User: The target is an SH3b domain-containing protein from Cyanophyceae.

Target sequence: MSDCNVRIVGRERGTRVNLRDGAGTEYSSPSYLLVGQYVNMLNNASGNRISREDSEGYTWYYVEYEPSATRGWLREDFIAPRCS

Starting antibody Fv, with its heavy (HC) and light (LC) chains each numbered sequentially: VH: QVQLQQSDAELVKPGASVKISCKASGYTFTSYYIHWAKQKPEQGLEWIGYIYPKNGKIKYNEKFKGKATLTADKSSSTAYMQLNSLTSEDSAVYFCKRGAKGHWGQGTTLTVSS VL: DIQMTQSPASLSVSVGETVTITCRASENIYYRLAWYQQKQGKSPQLLVYAAYWLKDGVPSRFSGSGSGTQYSLKINSLQSEDFGSYYCQHADPDNSTFGGGTRLEIK

This is the structural model for those sequences.
């Protein structure tokens, strides 16, 4: 559970993927990650994956890019389906 | 459990208007877009537009501007689509749908006949 | 507006066969593509979202793939309950369009 490291997927390797302040495209994106980078999926205190649905019903996950300890929300379509 | 219950089939005359309802249950109505789609026999689906019940934001497919009017009533958790100036081309099954991944209503058949 | 071109329009196949349905977008849609199954007289049901995510409860014989402008739905080892119509959709809140559909008939 707490050790879920996932690859960022998308258009092309090395392209930017917004890391947002909240679950939705209406939230600001103070940072970004690159397709091909890995992030840790963060869990709440109960050990469950931190996630929220946006207004279209897409699931967003709260993640951490460990090298910089940067945290933010990514939509599920930018995350590989399984932990690596 | 999420459910979208649409109003019953309608038989109407050309030139009239109709209002189709989509009653939501099993979730927080204001949290998701409600999309509407049209399906004619032997034709595929056409997207009509959406409404966001939280704040009333609406987006229409350009093809349906002036034809369709989308509204939502937070107190009854019901979305509505009004179709105006009906012609035989409006005869179709109309669906409501919760968001991009969400449940579909069962459909409402509209028949426009003189 | 983004046009979605779906092929084939119809297909007649036997149980146990593998089928592939394709959808081409007029421009890059960045994986914002859904696949639906519709049984006669019923509303469409979501199979795949974001091009390759299988909705919970959908059998693993279904899979989505593709990128850019070209996407596919694959059904391995077709079952009798899989007949019906299939639609792709460019699922963007500001510009949503459906493909023309594929009627899958079981021999």
């Amino acid at each position: 559970m707490s050790d879920c490291n996932v690859r960022i997927v998308g258009r092309e390797r090395g392209t930017r993927v917004n890391l947002r302040d909240g679950a939705g495209t209406e939230y600001s994106s103070p940072s970004y990650l690159l397709v091909g980078q890995y992030v840790n999926m963060l869990n709440n205190a109960s050990g469950n994956r931190i996630s929220r649905e946006d207004s279209e019903g897409y699931t967003w996950y709260y993640v951490e890019y460990e090298p910089s300890a940067t945290r933010g929300w990514l939509r599920e379509d930018f995350i590989a389906p399984r932990c690596s | 459990q999420v459910q979208l219950q649409q109003s019953d089939a309608e038989l109407v005359k050309p030139g009239a208007s109709v209002k189709i309802s989509c009653k939501a249950s099993g979730y927080t109505f204001t949290s998701y877009y409600i999309h509407w789609a049209k399906q004619k026999p032997e034709q595929g689906l056409e997207w009509i537009g959406y409404i966001y019940p939280k704040n009333g934001k609406i987006k229409y497919n350009e093809k349906f501007k002036g034809k369709a009017t989308l509204t939502a009533d937070k107190s009854s958790s019901t979305a509505y689509m009004q179709l105006n100036s009906l012609t035989s081309e409006d005869s179709a099954v109309y669906f409501c749908k919760r968001g991009a991944k969400g449940h579909w209503g069962q459909g409402t058949t509209l028949t426009v006949s003189s | 507006d983004i046009q979605m071109t779906q092929s084939p329009a119809s297909l007649s196949v036997s149980v146990g066969e593998t089928v592939t349905i394709t959808c081409r977008a007029s421009e890059n849609i960045y994986y914002r593509l859904a696949w639906y199954q519709q049984k006669q007289g019923k509303s469409p049901q979501l199979l795949v979202y974001a091009a390759y995510w299988l909705k919970d409860g959908v059998p693993s014989r279904f899979s989505g793939s593709g990128s850019g402008t070209q996407y596919s739905l694959k059904i391995n080892s077709l079952q009798s309950e899989d007949f019906g119509s299939y639609y792709c959709q460019h699922a963007d809140p500001d510009n949503s369009t459906f493909g023309g559909g594929t009627r899958l008939e079981i021999k």

Expert: All structures and binding effects here are computed estimates, untested by experiment.

User: HC Lys101, in CDR-H3, forms a salt bridge with target Glu76, lies against Gly57 and Tyr58, and hydrogen-bonds to the Gly57 backbone. With HC Lys101→His, is binding tightened or loosened?

Expert: Tightened, by the look of the prediction, so this variant becomes the parent. His101 rests against target Glu76 and hydrogen-bonds to it. The pose shifts: HC Arg98 gains a salt bridge with target Glu53, while HC Tyr32 and His35 lose hydrogen bonds. The compact ring may allow a better overall fit.

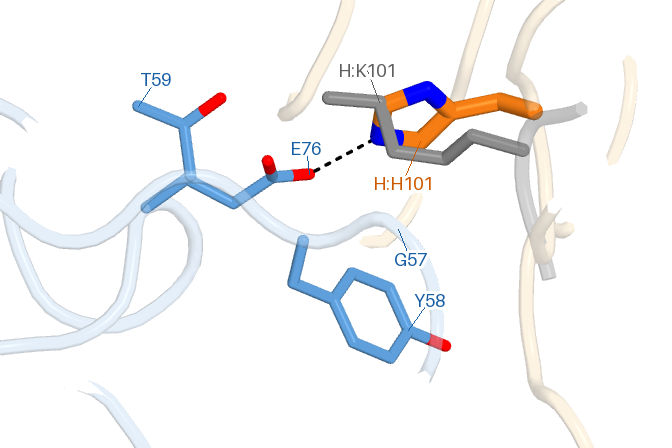
HC Lys101→His near target Gly57, Tyr58 and Glu76, with the old side chain gray, the new one orange and target residues blue. Here and below, any dashes link polar atoms that lie close in one sampled model; the discussion ignores those that don't recur across predictions.

User: LC Tyr31, in CDR-L1, leans on target Val9. After LC Tyr31→Gly, does the binder attach better?

Expert: No, it is predicted to attach far less well, and no reliable bound arrangement emerges. Glycine probably leaves the valine uncovered and makes the loop floppier.

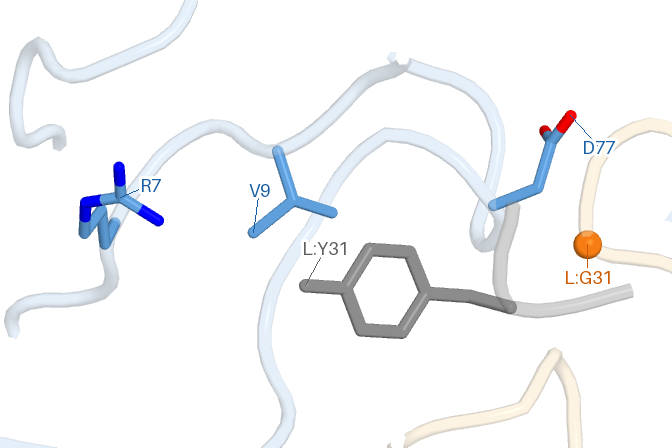
LC Tyr31→Gly beside target Arg7, Val9 and Asp77.

User: LC Trp53, in CDR-L2, sits against target Met41, Ile79 and Pro81 and hydrogen-bonds to the backbone of Glu76 and Ile79. Is LC Trp53→Tyr beneficial for engaging the target?

Expert: No, it is computed to be severely detrimental, leaving the binder's placement uncertain. Tyrosine is aromatic too, but probably cannot both cover this hydrophobic patch and reach the backbone as the larger indole does.

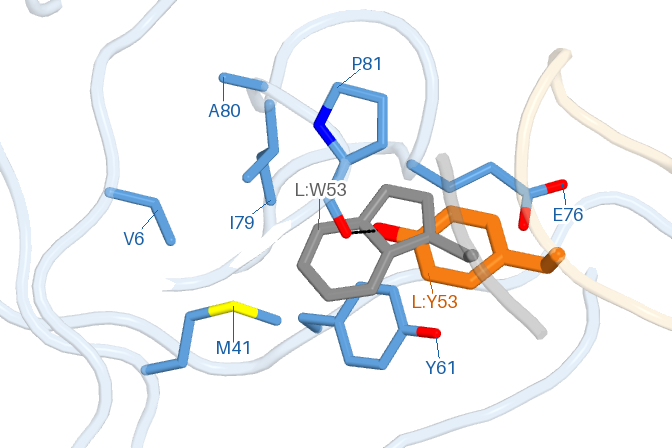
LC Trp53→Tyr among target Met41, Glu76, Ile79 and Pro81.

User: HC Gly99, in CDR-H3, only grazes target Glu56 and Gly57. Tell me what HC Gly99→Tyr does to affinity.

Expert: It lowers predicted affinity sharply, with no convincing complex. There may be no room for a ring so near the target, or the loop may need glycine's backbone freedom.

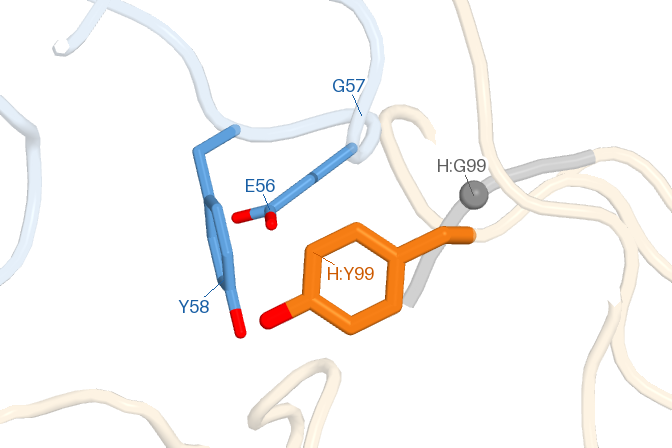
HC Gly99→Tyr, laid onto the parent's pose, near target Glu56, Gly57 and Tyr58.

User: LC Arg32, in CDR-L1, lies against target Asp77 and forms a salt bridge with it, but is also near the like-charged Arg75. Does LC Arg32→Asn make the binder stickier?

Expert: No, much less sticky in the model, which finds no dependable docking. Short, neutral asparagine gives up the salt bridge, which seems to matter more than any repulsion it relieves.

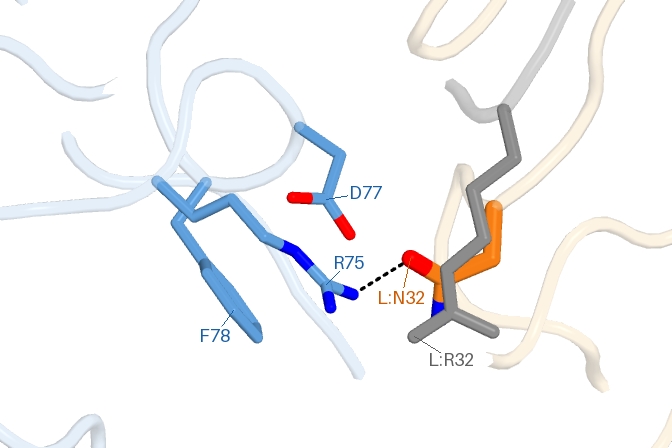
LC Arg32→Asn near target Arg75 and Asp77.

User: LC Tyr30, in CDR-L1, rests on target Arg11. Claim: the LC Tyr30→Asp variant and the parent bind about equally. True or false?

Expert: True, about equally as predicted, and the parent stays. Asp30 forms a salt bridge with target Arg11. Elsewhere, LC Tyr31 gains contact with target Asp77 and HC Tyr32 loses touch with target Asp54. Pairing with the arginine's charge appears about as useful as laying a ring on it.

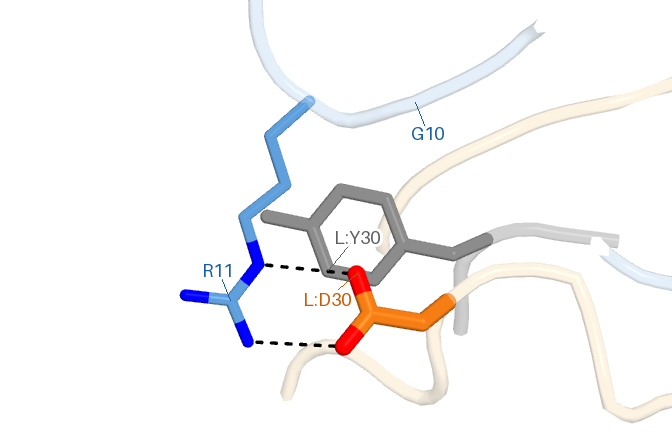
LC Tyr30→Asp beside target Gly10 and Arg11.

User: LC Tyr49, a framework residue, hydrogen-bonds to target Tyr61 and presses against Glu76. Does LC Tyr49→Trp tighten or loosen binding?

Expert: It loosens it greatly, going by the prediction, and the binder has no well-defined position. The double ring is probably too bulky for the space beside target Glu76.

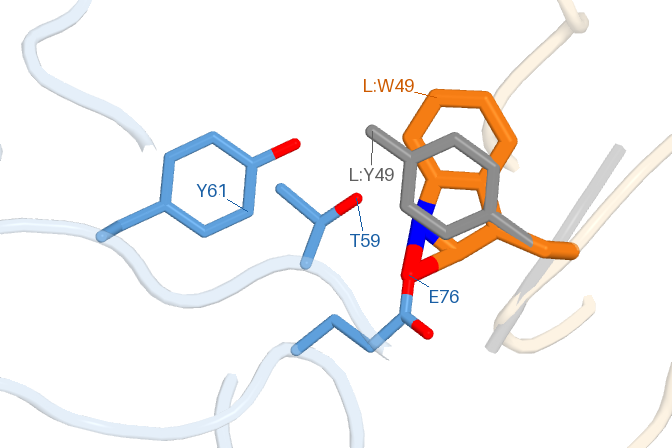
LC Tyr49→Trp near target Thr59, Tyr61 and Glu76.

User: LC Ala50, in CDR-L2, also touches target Glu76. Does the binder attach better after LC Ala50→Met?

Expert: No, attachment is expected to be far poorer, and the modeled complex is unreliable. If even a methyl group reaches the target here, a long methionine is likely to push the surfaces apart.

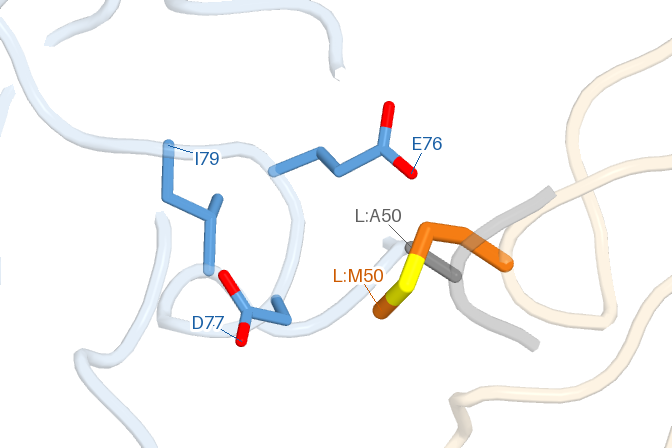
LC Ala50→Met near target Glu76, Asp77 and Ile79.

User: LC Tyr31 contacts target Val9, and LC Tyr52, in CDR-L2, covers target Ala80 and Pro81. Can LC Tyr31→Val/LC Tyr52→Ile be regarded as beneficial?

Expert: No, the pair is predicted to be strongly detrimental, with no trustworthy binding mode. Both swaps replace a broad ring with a smaller branched group, which may cover less surface. Their separate effects cannot be told apart.

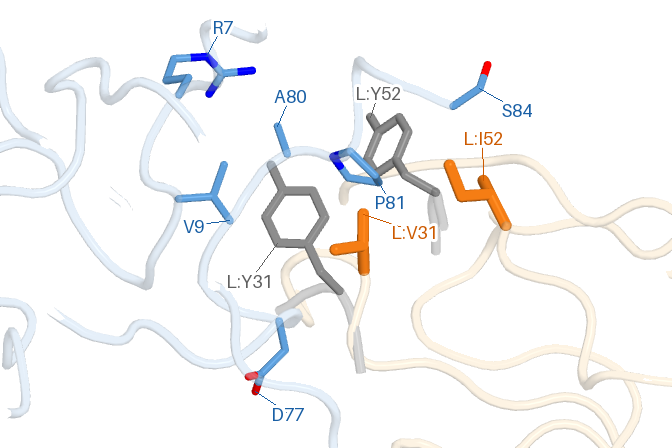
LC Tyr31→Val/LC Tyr52→Ile near target Val9, Asp77, Ala80 and Pro81.

User: HC His101 touches and hydrogen-bonds to target Glu76, while LC Pro93, in CDR-L3, lies against target Glu56 and Tyr58. What does HC His101→Lys/LC Pro93→Leu do to affinity?

Expert: It lowers computed affinity, so the parent stays. Lys101 recovers its original contacts, but Leu93 merely brushes target Thr25 and Glu56. Some hydrogen bonds return, while the salt bridge from HC Arg98 to target Glu53 disappears. Lysine has already fared worse than histidine here, so it probably contributes; leucine's share is unclear.

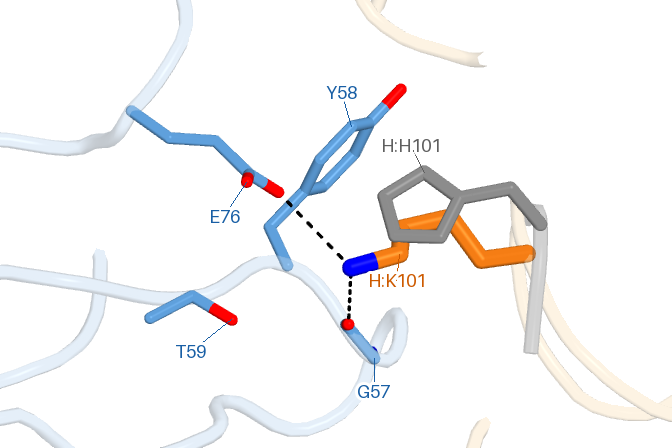
HC His101→Lys near target Gly57, Tyr58 and Glu76.

User: LC Tyr52 meets target Ala80 and Pro81, and LC Pro93 meets target Glu56 and Tyr58. Does LC Tyr52→Trp/LC Pro93→His make the binder stickier?

Expert: Yes, stickier in the model, and both swaps enter the parent. Trp52 lies on target Pro81. His93 touches and hydrogen-bonds to target Glu56, and adds a backbone hydrogen bond to Tyr58. HC Tyr32 and His35 also regain their hydrogen bonds. A broad ring suits a proline surface and a hydrogen-bond donor suits glutamate, so either swap, or both, could be responsible.

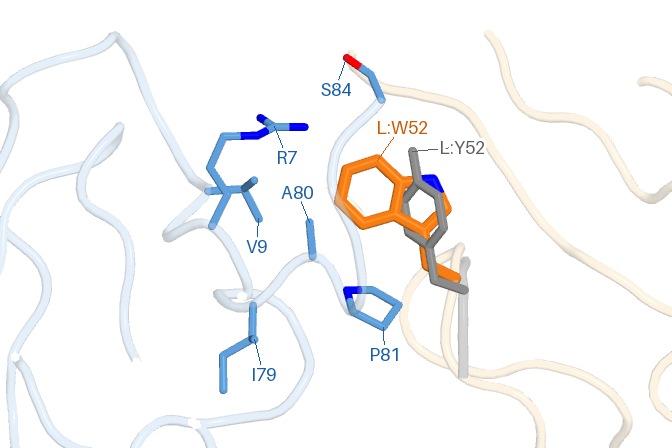
LC Tyr52→Trp near target Ile79, Ala80 and Pro81.

User: LC Tyr31 now touches target Asp77 as well as Val9. Claim: the LC Tyr31→Lys variant binds about as well as the parent. True or false?

Expert: False; it is predicted to bind far worse, with no credible docked structure. The nearby aspartate does not rescue a positive charge. Together with the glycine and valine variants, this suggests the site needs a ring's broad surface.

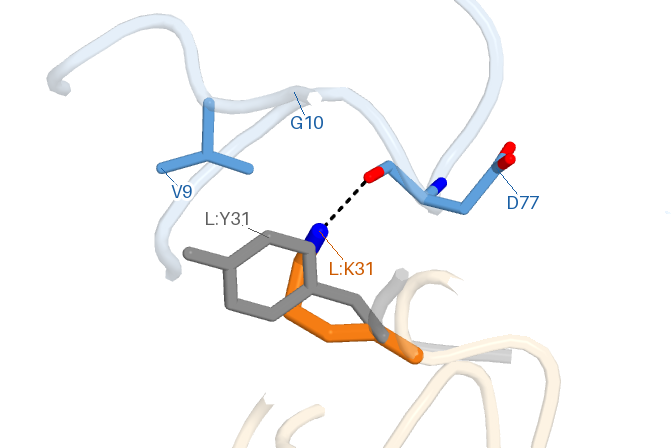
LC Tyr31→Lys near target Val9, Gly10 and Asp77.

User: In this parent, HC His101 lies against target Tyr58 and hydrogen-bonds to Glu76. With HC His101→Thr, is binding tightened or loosened?

Expert: Loosened drastically, the prediction suggests, and the binder's position is in doubt. Threonine can hydrogen-bond but is probably too short to span those two residues. Lysine has the reach, yet histidine appears to fit best of the three.

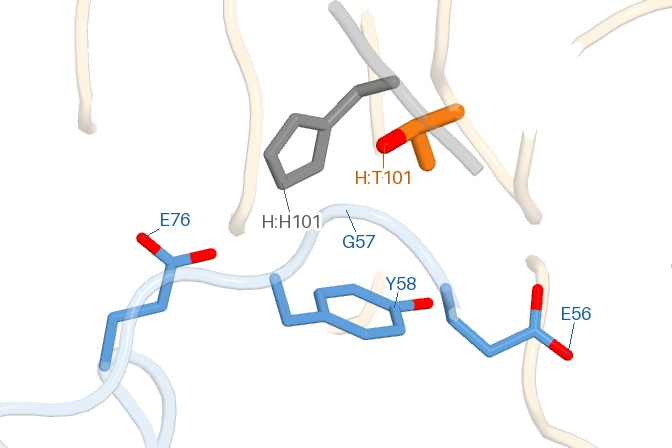
HC His101→Thr near target Tyr58 and Glu76.

User: HC Tyr52, in CDR-H2, rests against target Ser55. After HC Tyr52→Asp, does the binder attach better than before?

Expert: No, it is expected to attach less well. Asp52 makes no lasting target contact, and HC His35 and Ala100 each lose a hydrogen bond to target Glu56. The ring probably helps seat this acidic target loop, which a negative charge may instead repel.

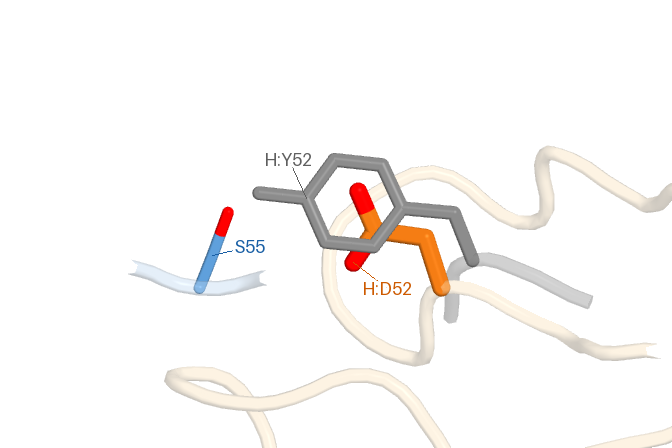
HC Tyr52→Asp beside target Ser55.

User: HC Tyr33, in CDR-H1, lies along target Ser55 and Glu56 and shares a backbone-to-backbone hydrogen bond with Ser55. Is HC Tyr33→Asn beneficial?

Expert: No, it is computed to be highly detrimental. Asn33 keeps the backbone bond but loses the ring's contacts. Farther off, LC Trp53 loses its bond to target Ile79, and LC His93 loses some of its hold on target Glu56 and Tyr58. The ring seems to steady the wider interface.

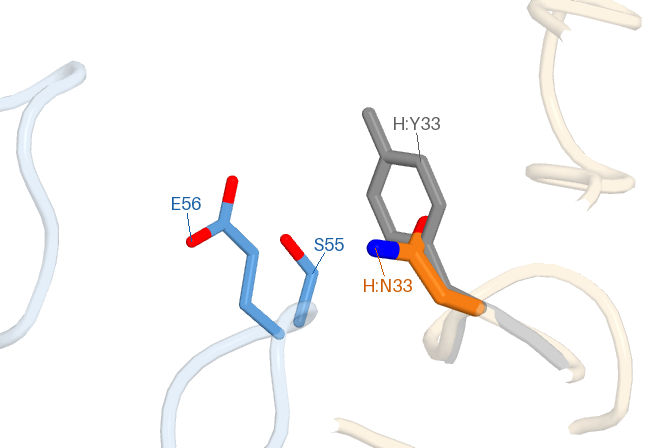
HC Tyr33→Asn beside target Ser55 and Glu56.

User: LC Trp53 now contacts target Met41, Tyr61, Glu76, Ile79 and Pro81, keeping both hydrogen bonds to the target backbone. Tell me what LC Trp53→Glu does to affinity.

Expert: Predicted affinity falls steeply, and no clear bound arrangement remains. Glutamate would put a charge on a largely hydrophobic patch and cannot donate to backbone carbonyls. Since tyrosine also fares badly, the indole itself seems important.

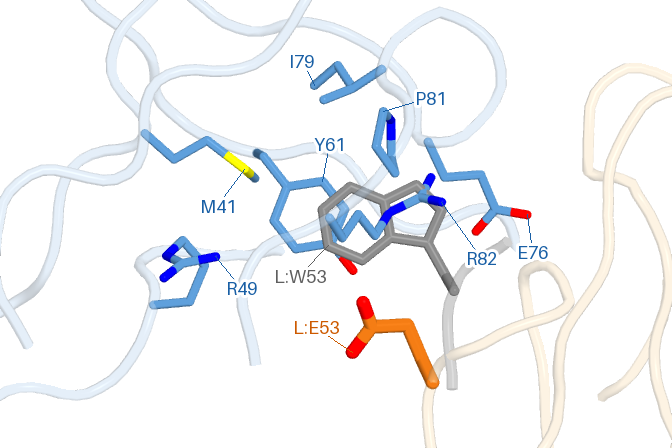
LC Trp53→Glu among target Met41, Tyr61, Glu76, Ile79 and Pro81.

User: LC Tyr49 still hydrogen-bonds to target Tyr61 and sits against Glu76. Does LC Tyr49→Phe make the binder stickier?

Expert: Yes, it is predicted to be stickier and becomes the parent. Phe49 keeps the contact with target Glu76 without the bond to Tyr61. LC His93 gains contact with target Tyr58, HC Tyr32 moves from target Gly57 to Asp54, and HC Tyr32 and His35 lose hydrogen bonds. These contacts do not readily explain the gain, though a slimmer ring fitting a tight space would agree with tryptophan's poor result.

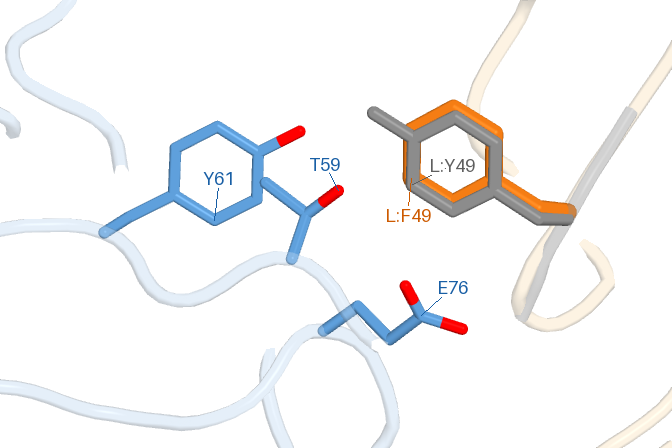
LC Tyr49→Phe near target Thr59, Tyr61 and Glu76.

User: Which design is best overall?

Expert: That latest parent, carrying HC Lys101→His/LC Tyr49→Phe/LC Tyr52→Trp/LC Pro93→His. It is predicted to bind far better than the start, with a confidently modeled interface.

Its sequence: VH: QVQLQQSDAELVKPGASVKISCKASGYTFTSYYIHWAKQKPEQGLEWIGYIYPKNGKIKYNEKFKGKATLTADKSSSTAYMQLNSLTSEDSAVYFCKRGAHGHWGQGTTLTVSS VL: DIQMTQSPASLSVSVGETVTITCRASENIYYRLAWYQQKQGKSPQLLVFAAWWLKDGVPSRFSGSGSGTQYSLKINSLQSEDFGSYYCQHADHDNSTFGGGTRLEIK

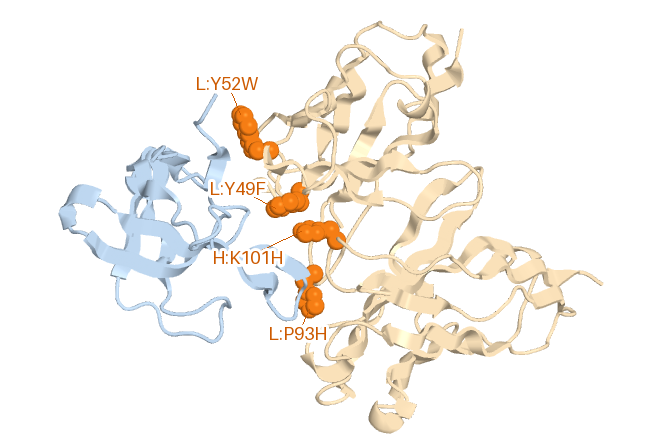
The whole final complex, with the target pale blue, the binder pale orange and side chains that differ from the start as orange spheres.

User: What does this target want from a binder?

Expert: The predictions favor aromatic cover with a few well-placed polar partners. The target's Met41, Ile79 and Pro81 patch wants tryptophan at LC 53, and its Val9 wants a ring at LC 31. Around target Glu76 and Asp77, the models prefer histidine at HC 101, phenylalanine at LC 49, a small alanine at LC 50 and arginine at LC 32.

Along the target's Glu53 to Tyr58 stretch, they favor tyrosines at HC 33 and 52 and glycine at HC 99, with HC Arg98 and Ala100 supplying a salt bridge and a backbone bond. LC Trp52 and His93 are supported only as a pair, while LC 30 accepts tyrosine or aspartate.

They argue against adding bulk at HC 99, LC 49 or LC 50, removing the LC 32 salt bridge, or trading the key rings for small or charged side chains. An extra hydrogen bond does not by itself mean better predicted binding.